# Reshaping an antibody interface against an ArsR-type protein

The target is an HTH arsR-type domain-containing protein from Candidatus Marsarchaeota group 1, possibly just one domain of it. The binder is an antibody Fv.

Target sequence: MFGETQREILGVLSQEQERRILLYLVERSSCTQKELVKYTGVSASTINSHMKRLIDARLVNAKREAQFVRYELAVEKERVLKLLIIQEFGKGLQKLYPK

Starting design: VH: QVQLQESGAELVRPGASVKLSCKASGYTPILELRNWVKQRPGQGLEWIGNILYKYGLPNYNQKFKDKATLTVDKSSNTAYIQLSSPTSEDSAVYYCTRQTSTFDYWGQGTTLTVSA VL: DIQLTQSPALMSASPGEKVTMTCSASSSVILFYWYQQKPRSSPKPWIYLASNLASGVPARFSGSGSGTSYSLTISSMEAEDAATYYCQQEDEDTITFGGGTKLELK

Co-folded model of the target and the binder:
């Protein structure tokens, strides 16, 4: 029942930047594209590409707020963190945490 | 290095609540799931539940929802399982194990014996 | 709940023999693992995501399968491989183990 959705999520979570963005949203309730550019250090167009993948996987929702787009988790933060944990394969999820 | 140290063997009477502990050392358990697994003598592994360490949020196998209570104390890096109203069917080895993908580190197991 | 059925429950093999054991799931799974347990010891991760060997696992082991049908194979049995092997799946919030296959040295 969950095989197709779970497969899509695992595929998206194979990319480090998507995991970084999700962990950022776990720590904060929402963010804008500008905040993600500042956090990740990659271009706005690259962020748009990552966010499209996360939205298509139903992990993130985009909401129009006046003249900008705000992103938020589409799934409870506890569940997102659980997904991040099971995807790490000994790589150490803490390496994605800002210090 | 990474160790999960479980509390010592317990012998309890039926109905006497019991609380087993699992202390992590060699790292700080933040971004993990802590799992508990039951194994009766000569039997297979049975998943009891886990707890999302960062939030102290438990999730249970439905079979154990009214039997087990999972908690964490982050200040002491210790996870707990409390078993309510033990019966002889609760006599088993209880493993504490870390999940960071697989169950990569296991405690040595705590033997619980519920006297008849 | 997804049930995992391991076959056979008990088997034996002589040194050098090829060993294959199976695990059937009652419905399709993706997150699928194998564990090895020796007597009086905690289980050890053995194969993750159906086919990837855990650290320290000898190359004679392999895993395969998808959906509802999975197998663990030892290309050439060695004495140290005598153990009980458990399959395990995770589907959303639920983890289940198979009943185990006990592999004995003949």
């Amino acid at each position: 029942m969950f095989g197709e959705t779970q497969r899509e999520i695992l595929g998206v979570l194979s990319q480090e930047q998507e995991r970084r963005i999700l962990l950022y949203l776990v720590e904060r309730s929402s963010c804008t594209q500008k905040e993600l550019v500042k956090y990740t250090g990659v271009s706005a167009s690259t962020i748009n590409s990552h966010m499209k993948r996360l939205i298509d996987a139903r992990l993130v929702n985009a909401k129009r707020e006046a003249q900008f787009v705000r992103y938020e988790l589409a799934v409870e933060k506890e569940r997102v963190l659980k997904l991040l944990i099971i995807q790490e394969f000994g790589k150490g999820l803490q390496k994605l945490y800002p210090k | 290095q990474v160790q999960l140290q479980e509390s010592g063997a317990e012998l309890v009477r039926p109905g006497a609540s019991v609380k087993l502990s699992c202390k992590a050392s060699g790292y700080t358990p933040i971004l993990e799931l802590r799992n508990w697994v039951k194994q009766r003598p000569g039997q297979g592994l049975e998943w009891i539940g886990n707890i999302l360490y960062k939030y102290g949020l438990p999730n249970y196998n439905q079979k154990f929802k009214d039997k087990a209570t999972l908690t964490v104390d982050k200040s002491s890096n210790t996870a707990y399982i409390q078993l309510s109203s033990p019966t002889s069917e609760d006599s088993a080895v209880y493993y504490c194990t870390r999940q960071t993908s697989t169950f990569d580190y296991w405690g040595q197991g705590t033997t619980l014996t519920v006297s008849a | 709940d997804i049930q995992l059925t391991q076959s056979p429950a008990l088997m034996s093999a002589s040194p050098g023999e090829k060993v294959t054991m199976t695990c059937s799931a009652s419905s399709s799974v993706i997150l699928f693992y194998w564990y090895q347990q020796k007597p009086r010891s905690s289980p050890k991760p053995w194969i993750y995501l159906a086919s990837n060997l855990a650290s320290g696992v000898p190359a004679r082991f392999s895993g395969s399968g998808s959906g509802t049908s999975y197998s663990l194979t030892i290309s050439s049995m060695e004495a140290e491989d005598a153990a009980t092997y458990y399959c395990q799946q995770e589907d959303e919030d639920t983890i289940t183990f198979g009943g185990g296959t006990k592999l004995e040295l003949k």

Numbering runs sequentially along each chain. Binder residues are marked VH or VL, and unmarked residues belong to the target. All structures and binding changes here are computed, with nothing measured in the lab.

The starting design lays VH L31, L33, L52, Y55 and L57 along the target helix running through K77, E78, L81, K82 and I85, while VH K54 forms a salt bridge with E27. VH S101 and VL L49 meet the loop residue F89. VL I30 and L31 rest on the N-terminal helix, and the acidic CDR-L3 touches F2 and pairs with R79 and K82.

Each mutant is compared with the parent sequence, meaning the best design so far. Its changes carry forward only if it comes out ahead.

## 1. VH Y55L/S101Y and VL I30F

Problem: Suppose VH Y55L/S101Y and VL I30F are present. Is the Fv predicted to become a poorer binder?

Solution: Yes, a much poorer one. In the parent sequence, VH Y55 covers K77, E78 and L81, VH S101 meets F89, and VL I30 lies against G3, Q6 and R7. The mutant cannot be placed reliably, so removing one ring and crowding in two others is only a possible explanation.

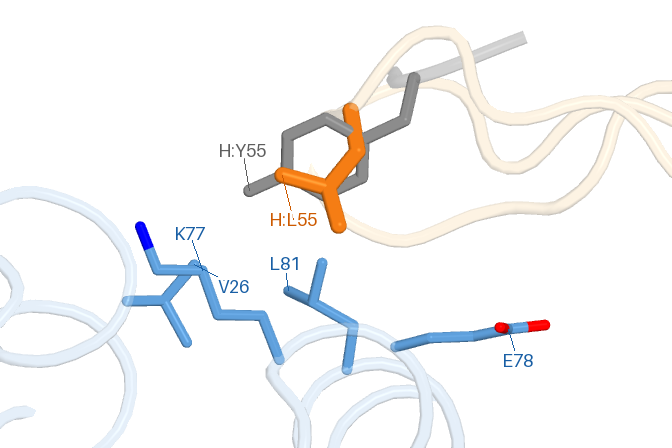
VH Y55L near V26, K77, E78 and L81, with the old side chain gray, the new one orange and target residues blue. Only one of the repeated predictions is pictured each time, with dashes for its possible hydrogen bonds; a bond that most other predictions lack is treated as absent in the text.

## 2. VL E90Q/D91F

Problem: Would you expect VL E90Q/D91F to help the Fv engage the target?

Solution: Yes, it is predicted to help. VL Q90 trades the glutamate's salt bridge with K82 for packing against I86. VL F91 leaves F2 and only grazes G3 and Q6. Elsewhere, VH I30 gains Y97, VH L52 gains K82 and VH S101 gains E88.

Shedding two charges may let CDR-L3 settle beside nonpolar surface at less cost in displaced water, though neither change is tested alone. This mutant becomes the parent sequence.

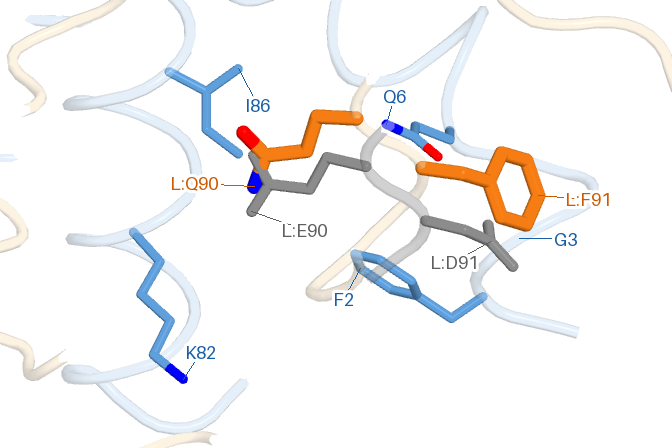
VL E90Q/D91F with F2, G3, Q6, K82 and I86.

## 3. VH T100A/S101L

Problem: Is the VH T100A/S101L mutant predicted to be a stronger binder than the parent sequence?

Solution: No, weaker. VH T100 lies against E88, whereas alanine merely brushes I85. VH L101 keeps E88 and makes a backbone hydrogen bond with I85, but gives up F89. VL Y48 also loses F89, and VH I30 loses Y97. The new bond apparently cannot offset the lost packing on these aromatic residues.

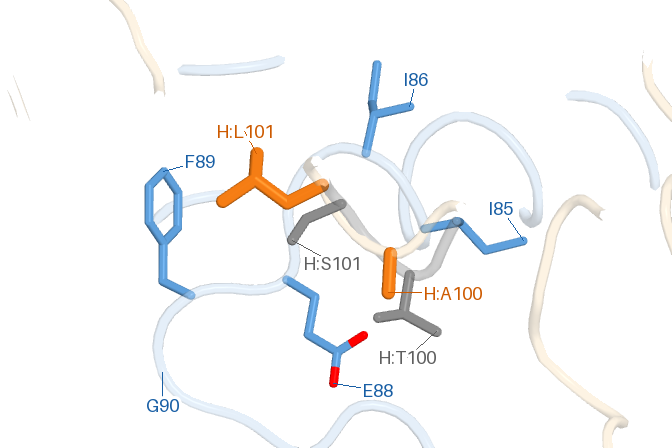
VH T100A/S101L with I85, I86, E88, F89 and G90.

## 4. VH L33R and VL S28G/V29Y

Problem: Does VH L33R with VL S28G/V29Y favor or disfavor predicted binding?

Solution: It strongly disfavors it, and no dependable complex emerges. VH L33 normally rests on I85, a greasy neighbor that offers nothing to arginine's charge. Neither VL position contacts the target consistently in the parent sequence, but changing them could reshape CDR-L1.

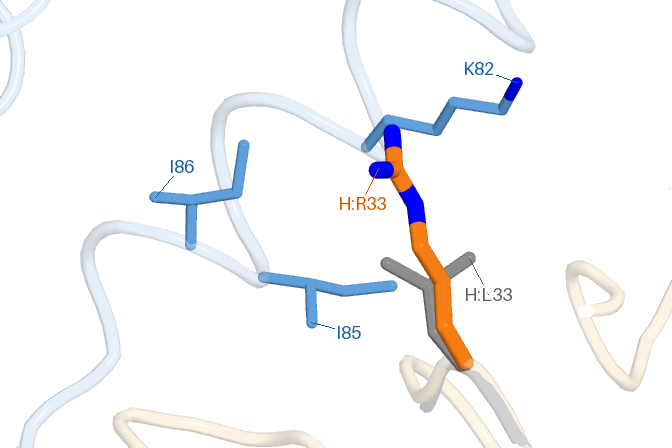
VH L33R, laid onto the parent sequence's pose, near K82, I85 and I86.

## 5. VH K54N and VL I30E/L31I

Problem: How does VH K54N with VL I30E/L31I compare with the parent sequence in predicted affinity?

Solution: It falls short. VH K54 pairs with E27, leans on L81 and hydrogen-bonds to Y97, while the shorter, neutral asparagine holds on to none of them. VL E30 lets go of Q6 and R7 despite its complementary charge to the arginine. VL I31 loses L10 and only skims I86 and Q87. VH T100 gains backbone hydrogen bonds with G90 and K91, but these seem insufficient to compensate.

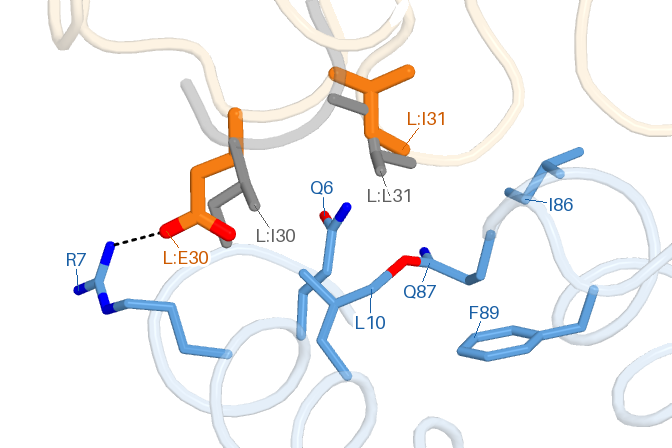
VL I30E/L31I with Q6, R7, L10, I86, Q87 and F89.

## 6. VH L52F/Y55L and VL V29I

Problem: Does VH L52F/Y55L with VL V29I leave predicted binding better or worse?

Solution: Far worse. VH F52 shifts from E78 toward I85, keeping L81 and K82. VH L55 retains only E78 of the tyrosine's partners, and VH K54 loses E27, L81 and Y97. VL position 29 stays clear of the target either way. Reshaping the two flanking side chains probably pulls the lysine out of place.

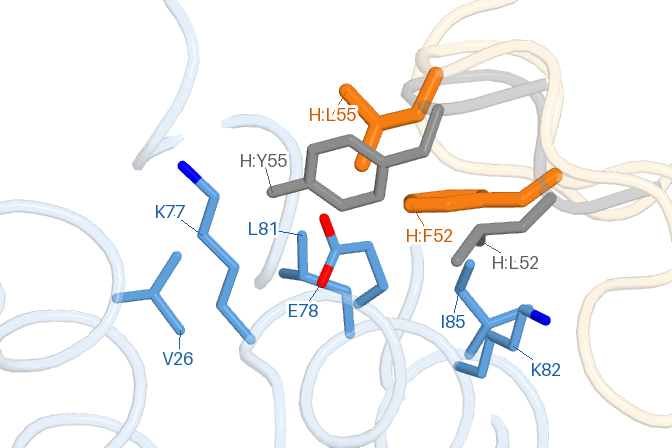
VH L52F/Y55L with V26, K77, E78, L81, K82 and I85.

## 7. VH L52F and VL F91I

Problem: Suppose the Fv carries VH L52F and VL F91I. Is it expected to bind more poorly?

Solution: Yes, more poorly. VH F52 adds I85 to the leucine's contacts, VL I91 moves from the edge of G3 and Q6 onto F2, and VL E92 gains a salt bridge with R79. However, VH I30 loses Y97, VH L31 loses L81, and VH K54 separates from E27. That salt bridge breaks in both mutants carrying VH F52, suggesting that the ring displaces its neighbors.

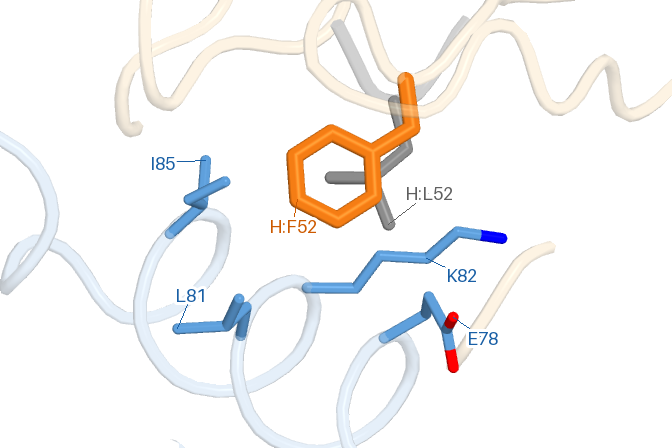
VH L52F with E78, L81, K82 and I85.

## 8. VH E32W and VL I30L/L49H

Problem: Would you expect VH E32W with VL I30L/L49H to help engagement?

Solution: No, it is predicted to hinder it. VH W32 reaches G90 where glutamate just brushed I85, and VL L30 adds L10 to Q6 and R7. VL H49 swaps F89 for E88. Meanwhile VH L31 and Y55 both lose L81, and VH I30 loses Y97. The new contacts appear to come at the expense of central hydrophobic packing.

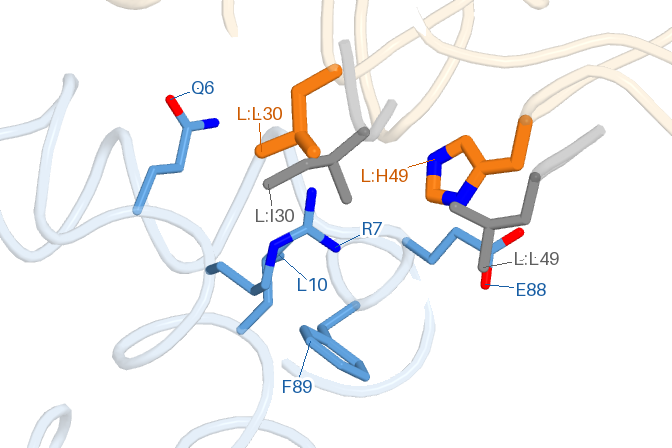
VL I30L/L49H with Q6, R7, L10, E88 and F89.

## 9. VH I30P/L31H and VL E92M

Problem: Is VH I30P/L31H with VL E92M a stronger binder in the model?

Solution: No, far weaker, with no trustworthy placement on the target. In the parent sequence, VH I30 touches Y97, VH L31 nestles among L81, L93 and Y97, and VL E92 meets F2. A polar histidine may suit that oily patch badly, and proline restricts the backbone, but the individual effects remain unknown.

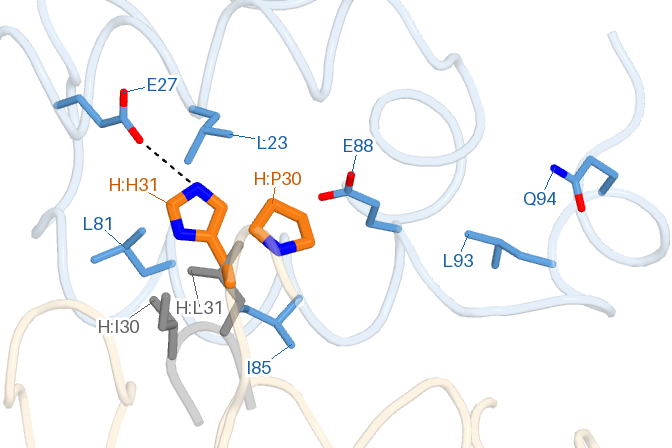
VH I30P/L31H with L23, E27, L81, I85, E88, L93 and Q94.

## 10. VH K54R and VL Q90G

Problem: Does VH K54R with VL Q90G favor or disfavor computed binding?

Solution: It disfavors it heavily. VH R54 preserves the E27 salt bridge and L81 contact but loses the hydrogen bond to Y97. VL G90 has no side chain to offer I86. VL I30, L31 and E92 lose R7, L10 and F2, respectively, although VL F91 gains L83 and VL E92 pairs with R79. Keeping the charge at VH position 54 is not enough here, perhaps because VL sits differently.

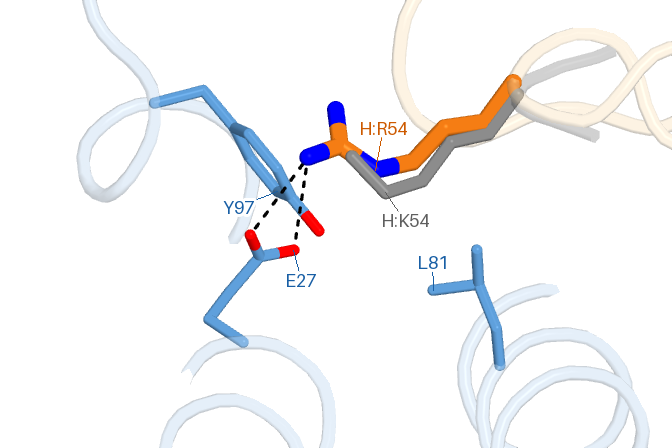
VH K54R with E27, L81 and Y97.

## 11. VH S101G and VL Y48Q/L49R

Problem: How does the predicted affinity of VH S101G with VL Y48Q/L49R compare with that of the parent sequence?

Solution: It outperforms the parent sequence. VH G101 exchanges serine's packing on E88 and F89 for a backbone hydrogen bond with I85. The framework residue VL Q48 only grazes F89, where tyrosine packed, but VL R49 keeps F89 and hydrogen-bonds to the Q87 backbone. VL N52 also gains F89, and VH L31 reaches L23.

Glycine may allow a close approach to the helix end, while arginine combines a long stem for packing with a tip that donates hydrogen bonds. VH L101 made a backbone bond with I85 too, so that bond alone is unlikely to explain the gain. All three changes enter the parent sequence.

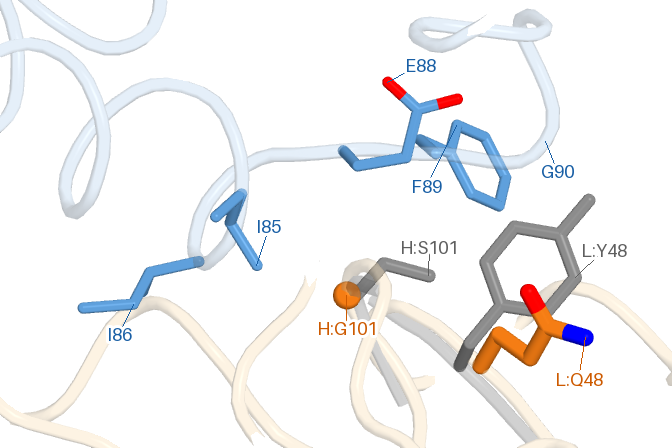
VH S101G and VL Y48Q with I85, I86, E88, F89 and G90.

## 12. VH L31V/L33W

Problem: Is modelled binding better or worse with VH L31V/L33W?

Solution: Much worse. VH V31 loses L23 but picks up I85, G90 and a backbone hydrogen bond to Q94. VH W33 adds K82 to I85 and I86. Elsewhere, VH K54 loses its bond to Y97, VL I30 loses Q6, and VL R49 loses F89. With so much gained as well as lost, the contacts do not readily explain the size of the drop.

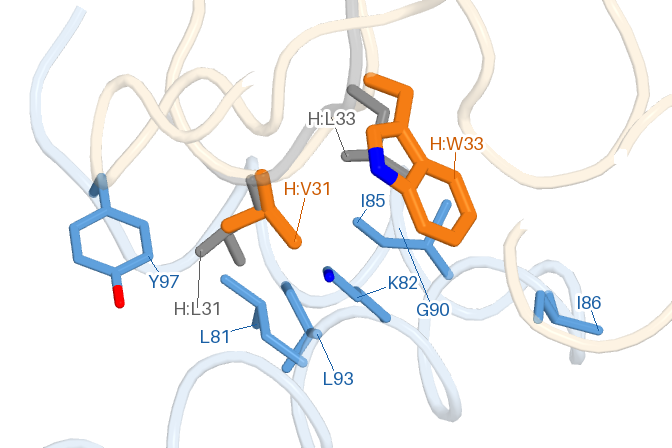
VH L31V/L33W with L81, K82, I85, I86, G90, L93 and Y97.

## 13. VH L33V/G101D and VL F91V

Problem: Suppose VH L33V/G101D and VL F91V are introduced. Does the model predict a poorer binder?

Solution: Yes, by a wide margin. VH V33 keeps I85 but loses I86, and VL V91 scarcely reaches Q6, on which phenylalanine now rests. VH D101 touches F89 but forfeits the backbone bond with I85. VL R49 loses its bond to Q87, and VH L31 loses L23. An acidic side chain near E88 may push CDR-H3 away while the two valines leave gaps.

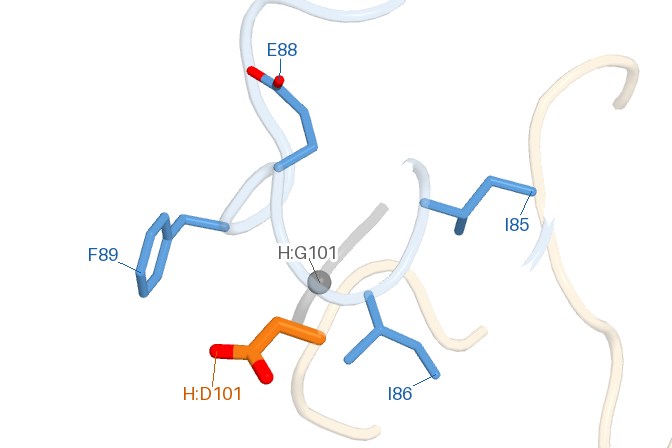
VH G101D with I85, I86, E88 and F89.

## 14. VH E32R/L33V

Problem: Would you expect VH E32R/L33V to help the Fv engage the target?

Solution: No, it is predicted to hinder engagement severely, leaving the binding mode uncertain. In the parent sequence, VH E32 hardly touches I85, while VH L33 spans I85 and I86. Arginine, tryptophan and valine at VH position 33 all appear in much poorer mutants, hinting that leucine's size and shape matter, though the charge reversal could also contribute.

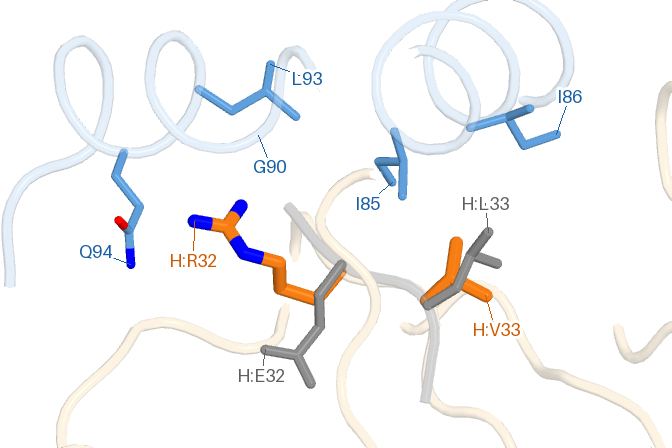
VH E32R/L33V with I85, I86, G90, L93 and Q94.

## 15. VH L52G/Y55F and VL I30P

Problem: Is VH L52G/Y55F with VL I30P predicted to bind more strongly than the parent sequence?

Solution: No, far more weakly, and no convincing pose is found. Glycine removes the VH side chain that covers E78, L81 and K82, and proline replaces the VL residue lying along Q6, R7 and L10. Either seems more disruptive than removing the hydroxyl of VH Y55, but this mutant cannot separate them.

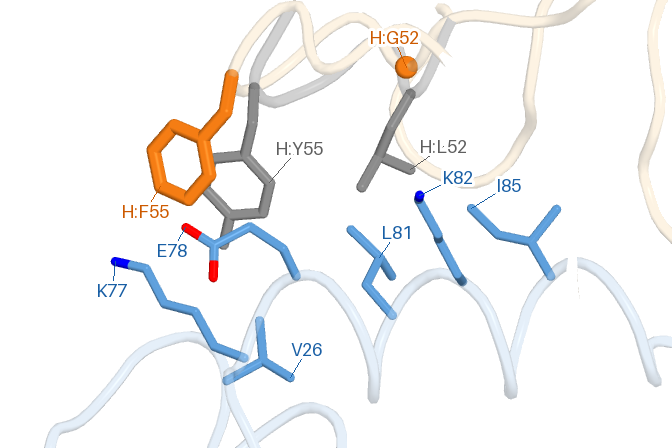
VH L52G/Y55F, laid onto the parent sequence's pose, near V26, K77, E78, L81, K82 and I85.

## What this target wants from a binder

The best design is mutant 11, which carries VH S101G and VL Y48Q/L49R/E90Q/D91F. It is predicted to bind far better than the starting design, with a confidently modelled interface.

Final design: VH: QVQLQESGAELVRPGASVKLSCKASGYTPILELRNWVKQRPGQGLEWIGNILYKYGLPNYNQKFKDKATLTVDKSSNTAYIQLSSPTSEDSAVYYCTRQTGTFDYWGQGTTLTVSA VL: DIQLTQSPALMSASPGEKVTMTCSASSSVILFYWYQQKPRSSPKPWIQRASNLASGVPARFSGSGSGTSYSLTISSMEAEDAATYYCQQQFEDTITFGGGTKLELK

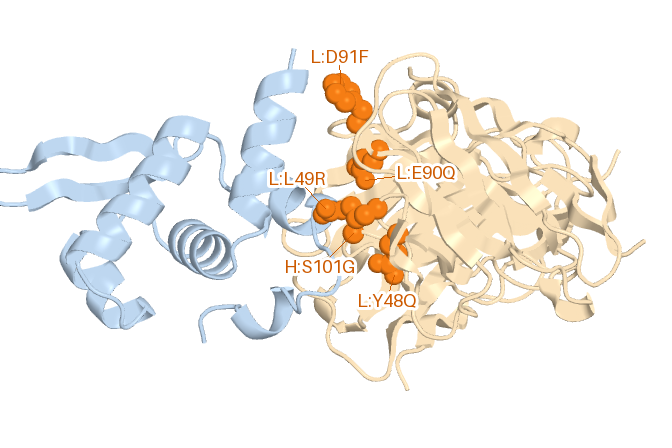
The final complex, with the target pale blue, the binder pale orange and side chains that differ from the start as orange spheres.

Because the changes come in groups, preferences at single positions are inferences. The predictions favor a hydrophobic center: leucines at VH 31, 33 and 52 covering L23, L81, I85, I86 and L93, flanked by VH Y55 on K77, E78 and L81 and by VH I30 on Y97. Lysine at VH 54 serves both E27 and Y97.

Around I85, Q87 and F89, they favor glycine at VH 101 together with glutamine and arginine at VL 48 and 49, combining bonds to the target backbone with packing on F89. They also favor neutral VL Q90 against I86, with VL I30 and F91 on the N-terminal helix.

The changes to avoid are those that enlarge, shrink or add charge to the central leucines, put bulk or an acid at VH 101, or dislodge VH K54. In these predictions, extra contacts tend not to pay when they disturb the packing around L81, F89 and Y97.